User: The target is the thioredoxin domain of bovine mitochondrial thioredoxin: TFNIQDGPDFQDRVVNSETPVVVDFHAQWCGPCKILGPRLEKVVAKQHGKVVMAKVDIDDHTDLALEYEVSAVPTVLAMKNGDVVDKFVGIKDEDQLEAFLKKLIG
The starting binder is a nanobody: EVQVVESGGGLVQPGGSLRLSCAASGFPSSSELYNMAWYRQAPGNQHERVAIIYYDGTTNYRDSVKGRFTISRDNAKNTGYLQMNSLKSEDTAVYYCATILILNLAAGLFPLYWGQGTQVTVSS

In silico complex, binder last:
């Protein structure tokens, strides 16, 4: 799990990633984001490196939120080969997150 | 549908003042809880949050604008304001208003609505 630092960081670590990436768009004022983030980290850790997690603070990176049409927080994008292939909005439990990741990984 | 419209931008000399307005419409009622934030983007830079006013009235400011900018809100009109004093050339940017609704605690959903921006130019 890693926090995006800037636009080039996102390009290198998410868009150009050889491994599928789940991108967690969050904000410090967003209570549900504080529950979802650790929960998603836990589920991602169970995938043994088959997926990685990137975190984007929309207050620091509003251009990315605008670019990817993120219209709410929390929003999680599933990205593969530089493309968004799935997304969800709002909080999910562990079973729902496992299903989401299973679709992404295969 | 919720809409957000910014206004009040313009050209001003260093040391001058401007007051930006953010008119939000399409809310169901005045009891709707929301946060309102101002962001800005200068050419070649990423968007940055300038100020936020939360639904409970508390505020937060970017360090570079503290003491010069004041965010406020008129809940009866669903309109937010950014009073900008002692303006500097580095404040030149397009200013965007964002409204963050606090709708659904069970879903954990905070929809964001952005305006089209208003240009602020500080130059002599």
Where do they meet?

Expert: The structures and outcomes here are all computed, not measured. Numbering is sequential along each chain, and residues are the binder's unless marked as the target's. CDR3 makes backbone hydrogen bonds to target loop residues Ser71, Val73 and Ile91. Tyr54, Ile100 and Phe110 rest against target Trp29. The framework meets target Asp59 and the helix bearing Thr62, Asp63 and Leu66.

User: The best design so far is the reference for each trial. Is predicted binding lower or higher after A107L/F110E?

Expert: Lower. In the starting CDR3, Ala107 bonds to the backbone of target Ile91, and Phe110 covers target Trp29, Cys30 and Pro32. The variant has no reliable pose, and neither replacement can be singled out.

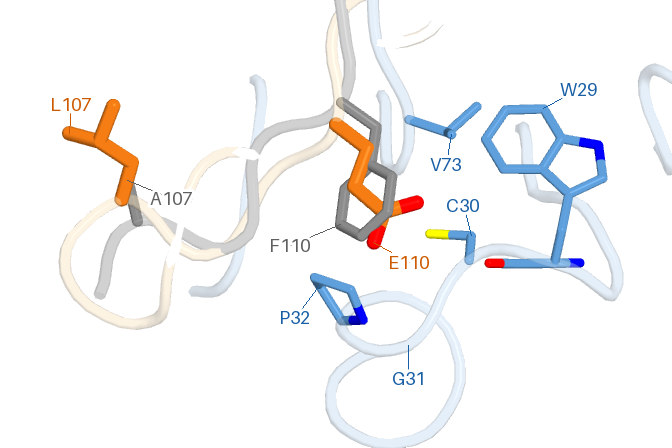
A107L/F110E near target Trp29, Pro32 and Val73, with old side chains gray, new ones orange and target residues blue. Throughout, dashed lines are the polar contacts of just the one model drawn; the text counts only contacts that most of the models share.

User: Does I100L/F110V/L112R retain, exceed or fall short of the reference's binding?

Expert: It is predicted to fall short. Leu112 lies against target Ser71 and Ala72, where a charged arginine may be costly. However, Ile100 and Phe110 beside target Trp29 also change, and the new contacts are uncertain.

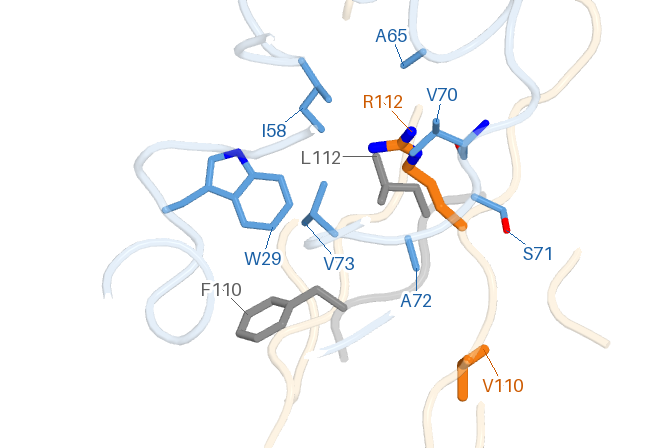
F110V/L112R overlaid on the reference pose, near target Trp29, Ser71 and Ala72.

User: How should L112A alone rank against the reference?

Expert: Below it in predicted binding. Alanine lacks most of the nonpolar chain that leucine sets against target Ser71 and Ala72. Lost packing is a plausible cause, though the variant cannot be placed with confidence.

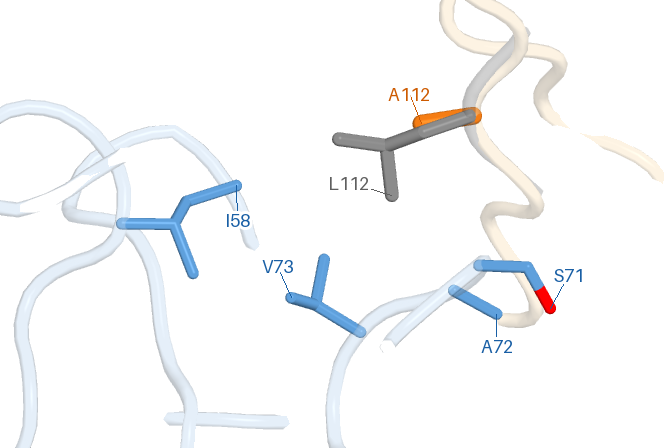
L112A overlaid on the reference pose, near target Ile58, Ser71, Ala72 and Val73.

User: Is binding lower or higher after N60D/F110E/L112I?

Expert: Far higher, as predicted, and this becomes the reference. Ile112 keeps leucine's contacts and also reaches target Trp29 and Val73. Glu110 gives up packing on target Trp29 and Cys30 but retains target Pro32 and the backbone bond to target Val73. Position 60, in CDR2, has no stable contact before or after. Elsewhere, Leu105 now meets target Ile35, and Gly108 bonds to the backbone of target Ile91. This trial cannot divide the credit.

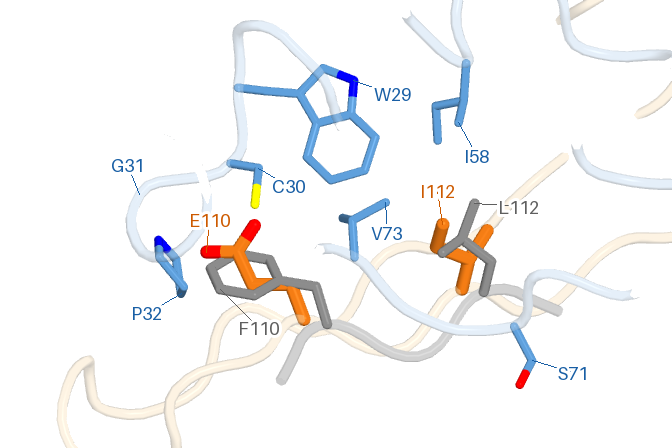
F110E/L112I near target Trp29, Pro32, Ser71 and Val73.

User: Does P111A retain, exceed or fall short of this reference's binding?

Expert: It falls far short in the prediction. Pro111 only grazes target Ser71 and Ala72, yet alanine leaves no dependable pose. Proline restricts the backbone, so it may hold its neighbours in position for their hydrogen bonds.

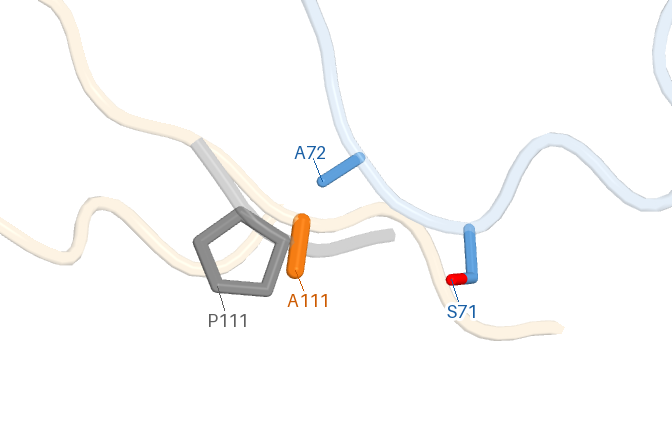
P111A overlaid on the reference pose, beside target Ser71 and Ala72.

User: Where does L105Y/E110A rank?

Expert: Below the reference in computed binding. Tyr105 stays on target Ile35 but trades target Pro32 for Gly31. Ala110 keeps the backbone bond to target Val73 and also leaves target Pro32. Uncovering that proline may be the cost, through either replacement, even though Tyr54 gains packing on target Trp29.

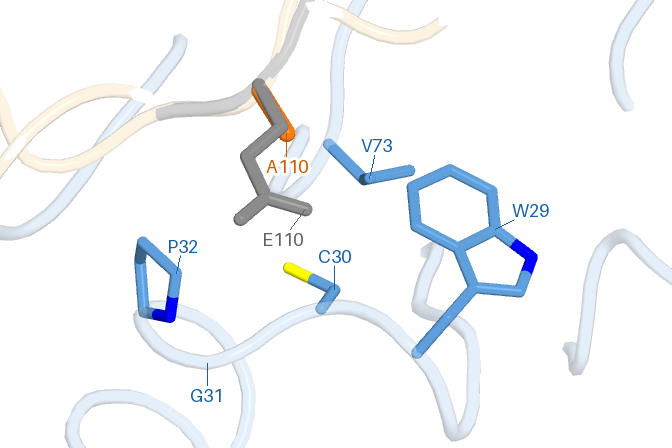
E110A near target Trp29, Pro32 and Val73.

User: Is binding lower or higher after E110F, which restores phenylalanine?

Expert: Predicted binding is far lower. The ring regains target Trp29 and Cys30 and the backbone bond persists, but Leu105 loses target Ile35. This isolates glutamate as the favored residue in this setting, despite its sparser packing. Perhaps the ring shifts the rest of CDR3.

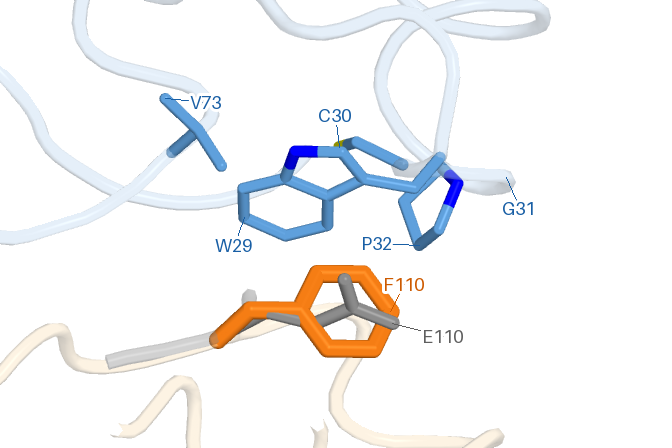
E110F near target Trp29, Cys30 and Pro32.

User: Does L109Y/P111Y match, exceed or fall short of the reference?

Expert: Its modelled binding falls far short. Leu109 sits on target Val89 and Gly90, where tyrosine may be too bulky, and replacing Pro111 removes a backbone restraint. No trustworthy pose emerges to distinguish these explanations.

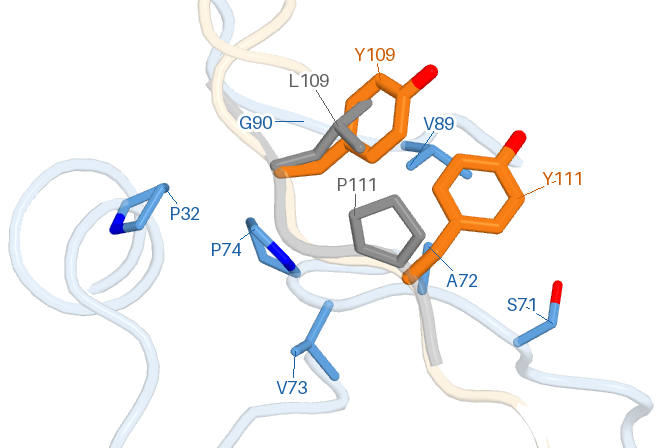
L109Y/P111Y near target Ser71, Ala72, Val89 and Gly90.

User: How should Y54Q be ranked?

Expert: Above the reference in predicted binding, so it is carried forward. Both side chains merely brush target Trp29 from CDR2, while framework His47 gains a backbone hydrogen bond to target Asp63. Shedding the bulky ring may let the binder settle differently, but the local contacts do not explain the gain.

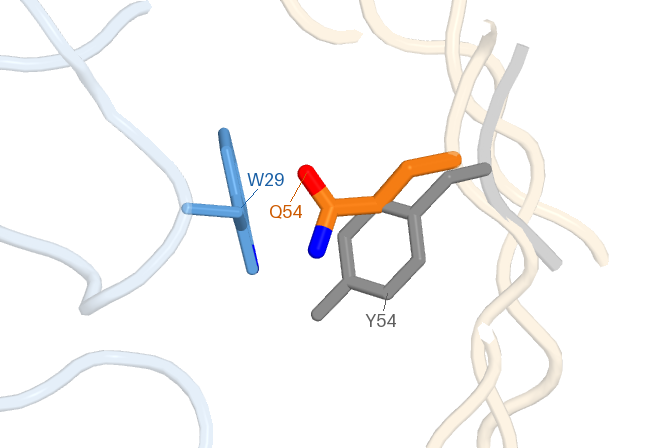
Y54Q beside target Trp29.

User: Is binding lower or higher after A107L alone?

Expert: Neither; it is predicted to be essentially the same. Neither alanine nor leucine holds a lasting contact here, so the added nonpolar surface appears to go unused. The reference keeps Ala107.

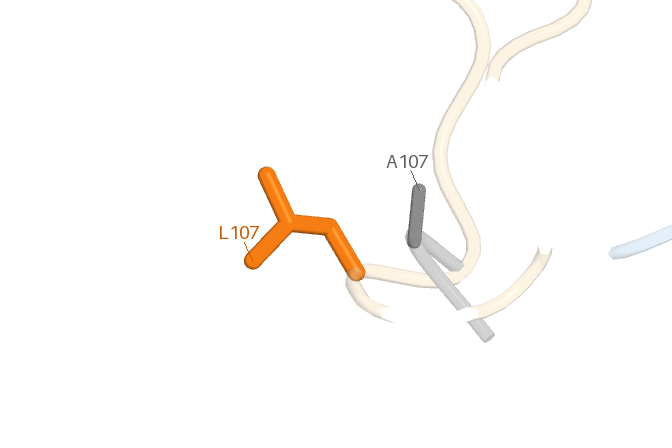
A107L, with no target residue near enough to draw.

User: Does I112F retain, exceed or fall short of the reference's binding?

Expert: It is computed to fall far short. Ile112 nestles among target Trp29, Ser71, Ala72 and Val73. Phenylalanine is also hydrophobic, but its rigid ring may not fit that space. The variant's placement is too uncertain to confirm this.

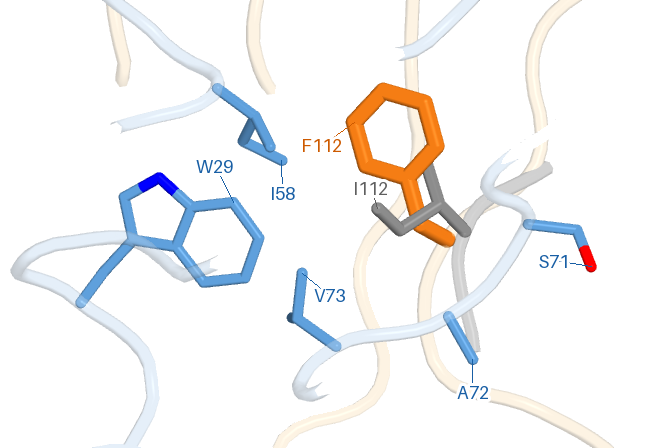
I112F overlaid on the reference pose, near target Trp29, Ile58 and Val73.

User: Where does Q54L rank?

Expert: Level with the reference in predicted binding, so Gln54 stays. Leucine packs against target Trp29 where glutamine only skims it, without evident benefit. This suggests the earlier gain owes more to removing tyrosine than to glutamine's polarity.

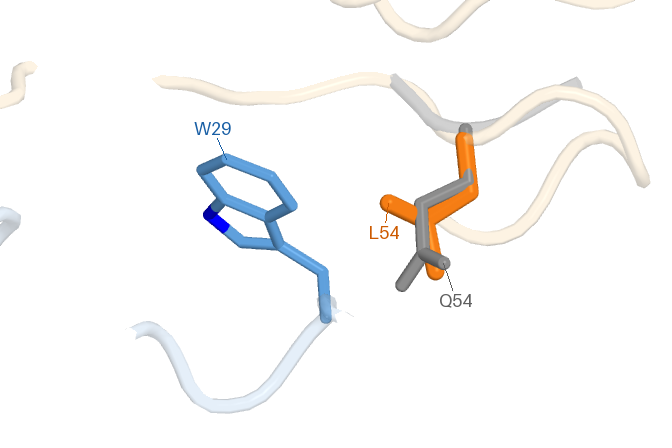
Q54L beside target Trp29.

User: Is binding lower or higher after I52M/Q54I/L105V?

Expert: Lower, by prediction. Met52 preserves the packing of Ile52 on target Trp29, but Ile54 loses a faint contact with that ring, and Val105 loses one with target Ile35. These small changes do not reveal which replacement is responsible.

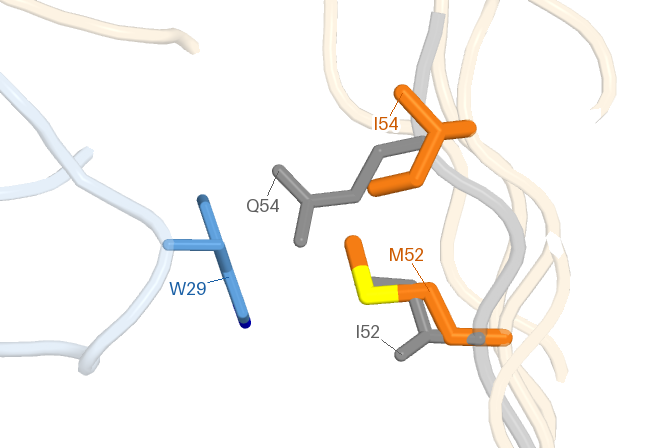
I52M/Q54I beside target Trp29.

User: Does I52Y/I100M/P111V match, exceed or fall short of the reference?

Expert: Its expected binding falls far short, and its pose is unresolved. Both isoleucines lean on target Trp29, so reshaping them may disturb that packing. Losing Pro111 could be enough by itself, given P111A.

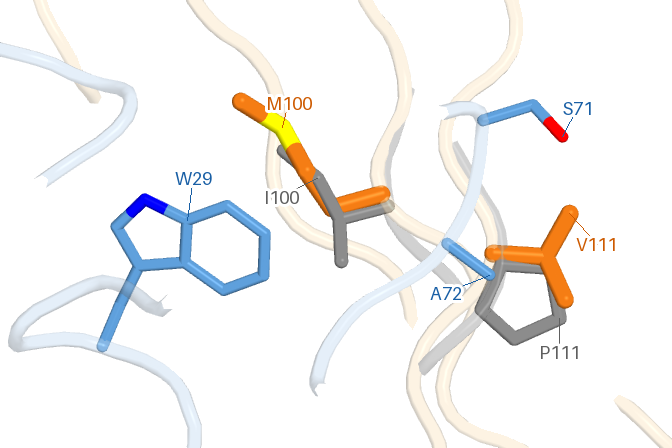
I100M/P111V near target Trp29, Ser71 and Ala72.

User: How should E110W/P111F/I112K be ranked?

Expert: Far below the reference in modelled binding. It puts a large ring at the position facing target Pro32, removes the binder's proline, and brings a charge where Ile112 meets target Trp29 and Val73. Any of these could hurt, and the new contacts cannot be assigned reliably.

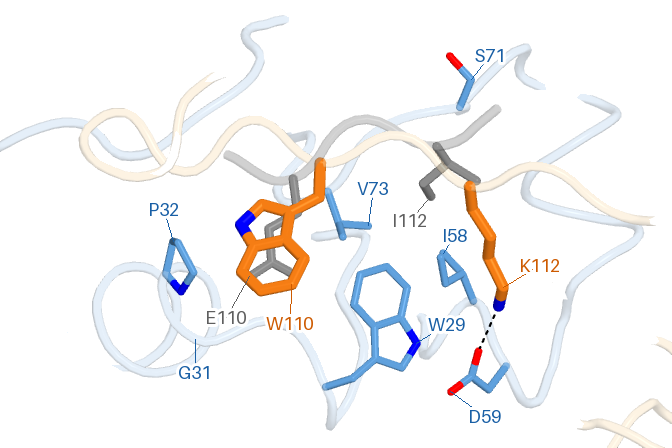
E110W/I112K near target Trp29, Pro32, Ile58 and Val73.

User: Is binding lower or higher after I112V?

Expert: Predicted binding is lower. Valine keeps the backbone bond to target Ser71 but loses isoleucine's packing, including that on target Trp29 and Val73. One carbon shorter, it apparently cannot fill the space. In the framework, Arg49 gains a backbone bond to target Asp59, while His47 loses its hydrogen bonding to target Asp63.

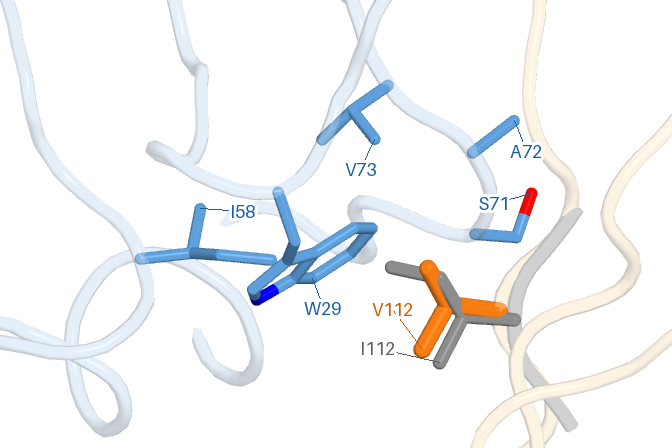
I112V near target Trp29, Ser71, Ala72 and Val73.

User: Does A107L/L109I retain, exceed or fall short of the reference's binding?

Expert: It exceeds it in the prediction and becomes the reference. Ile109 stays on target Val89 but leaves target Gly90, and the backbone bond to target Ile91 passes from Gly108 to Leu107. Since A107L alone is neutral, L109I seems to matter, by itself or with its partner. Branching nearer the backbone may adjust how the loop lies.

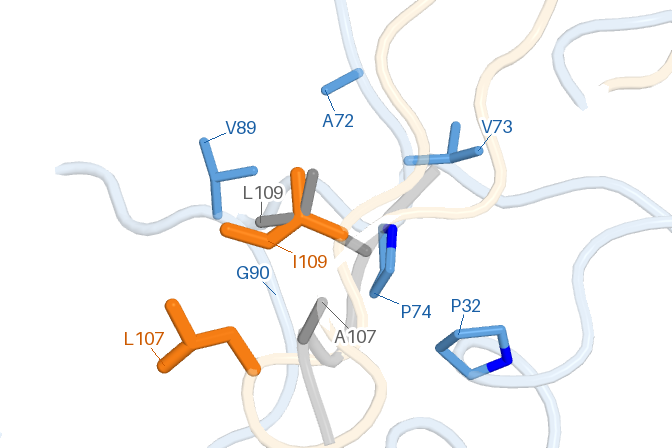
A107L/L109I near target Pro74, Val89 and Gly90.

User: Where does G108D/E110L/I112L rank?

Expert: Far below the reference in computed binding. Asp108 presses on target Ile91, which glycine only grazes, and Leu107 loses its backbone bond there. Leu110 adds packing on target Trp29, as phenylalanine does. Leu112 gains target Ile58 but stops packing on target Ser71 and Val73. The loop may be displaced, though no single replacement is isolated.

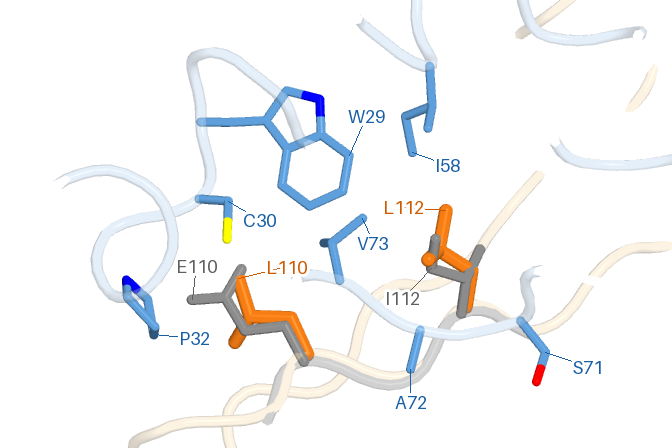
E110L/I112L near target Trp29, Pro32, Ile58 and Val73.

User: Which design is best overall, and what does this target want?

Expert: The best carries Y54Q/N60D/A107L/L109I/F110E/L112I and is predicted to bind far better than the start, with a confidently modelled interface: EVQVVESGGGLVQPGGSLRLSCAASGFPSSSELYNMAWYRQAPGNQHERVAIIQYDGTTDYRDSVKGRFTISRDNAKNTGYLQMNSLKSEDTAVYYCATILILNLALGIEPIYWGQGTQVTVSS

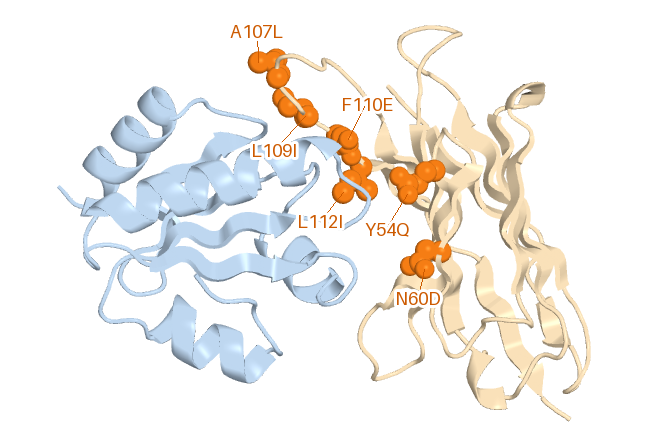
The final complex, with the target pale blue, the binder pale orange and side chains that differ from the start as orange spheres.

The predictions favor a CDR3 whose backbone bonds to target Ile91, Val73 and Ser71 through positions 107, 110 and 112. Position 112 suits a medium, branched hydrophobic side chain, with isoleucine ahead of both valine and phenylalanine. Pro111 matters despite little contact, probably for loop shape. Glutamate is preferred to phenylalanine at 110 in the design carrying Ile112 and Asp60, although A107L/F110E fares worse than the start. Ile109 on target Val89 is favored together with Leu107.

Around that loop, nonpolar Ile52 and Ile100 pack on target Trp29, and position 54 does better with glutamine or leucine than tyrosine. In the framework, Tyr39 hydrogen bonds to target Asp59 and Arg49 forms a salt bridge with it, while Gln46, His47 and Trp114 cover the target helix. No trial varies these framework residues or isolates Asp60.

The predictions argue against replacing Pro111, placing aromatic rings at 110 or 112, and shrinking 112. Positive charge at 112 also looks unfavorable, though it appears only in combinations. Extra packing on target Trp29 does not by itself mean better predicted binding.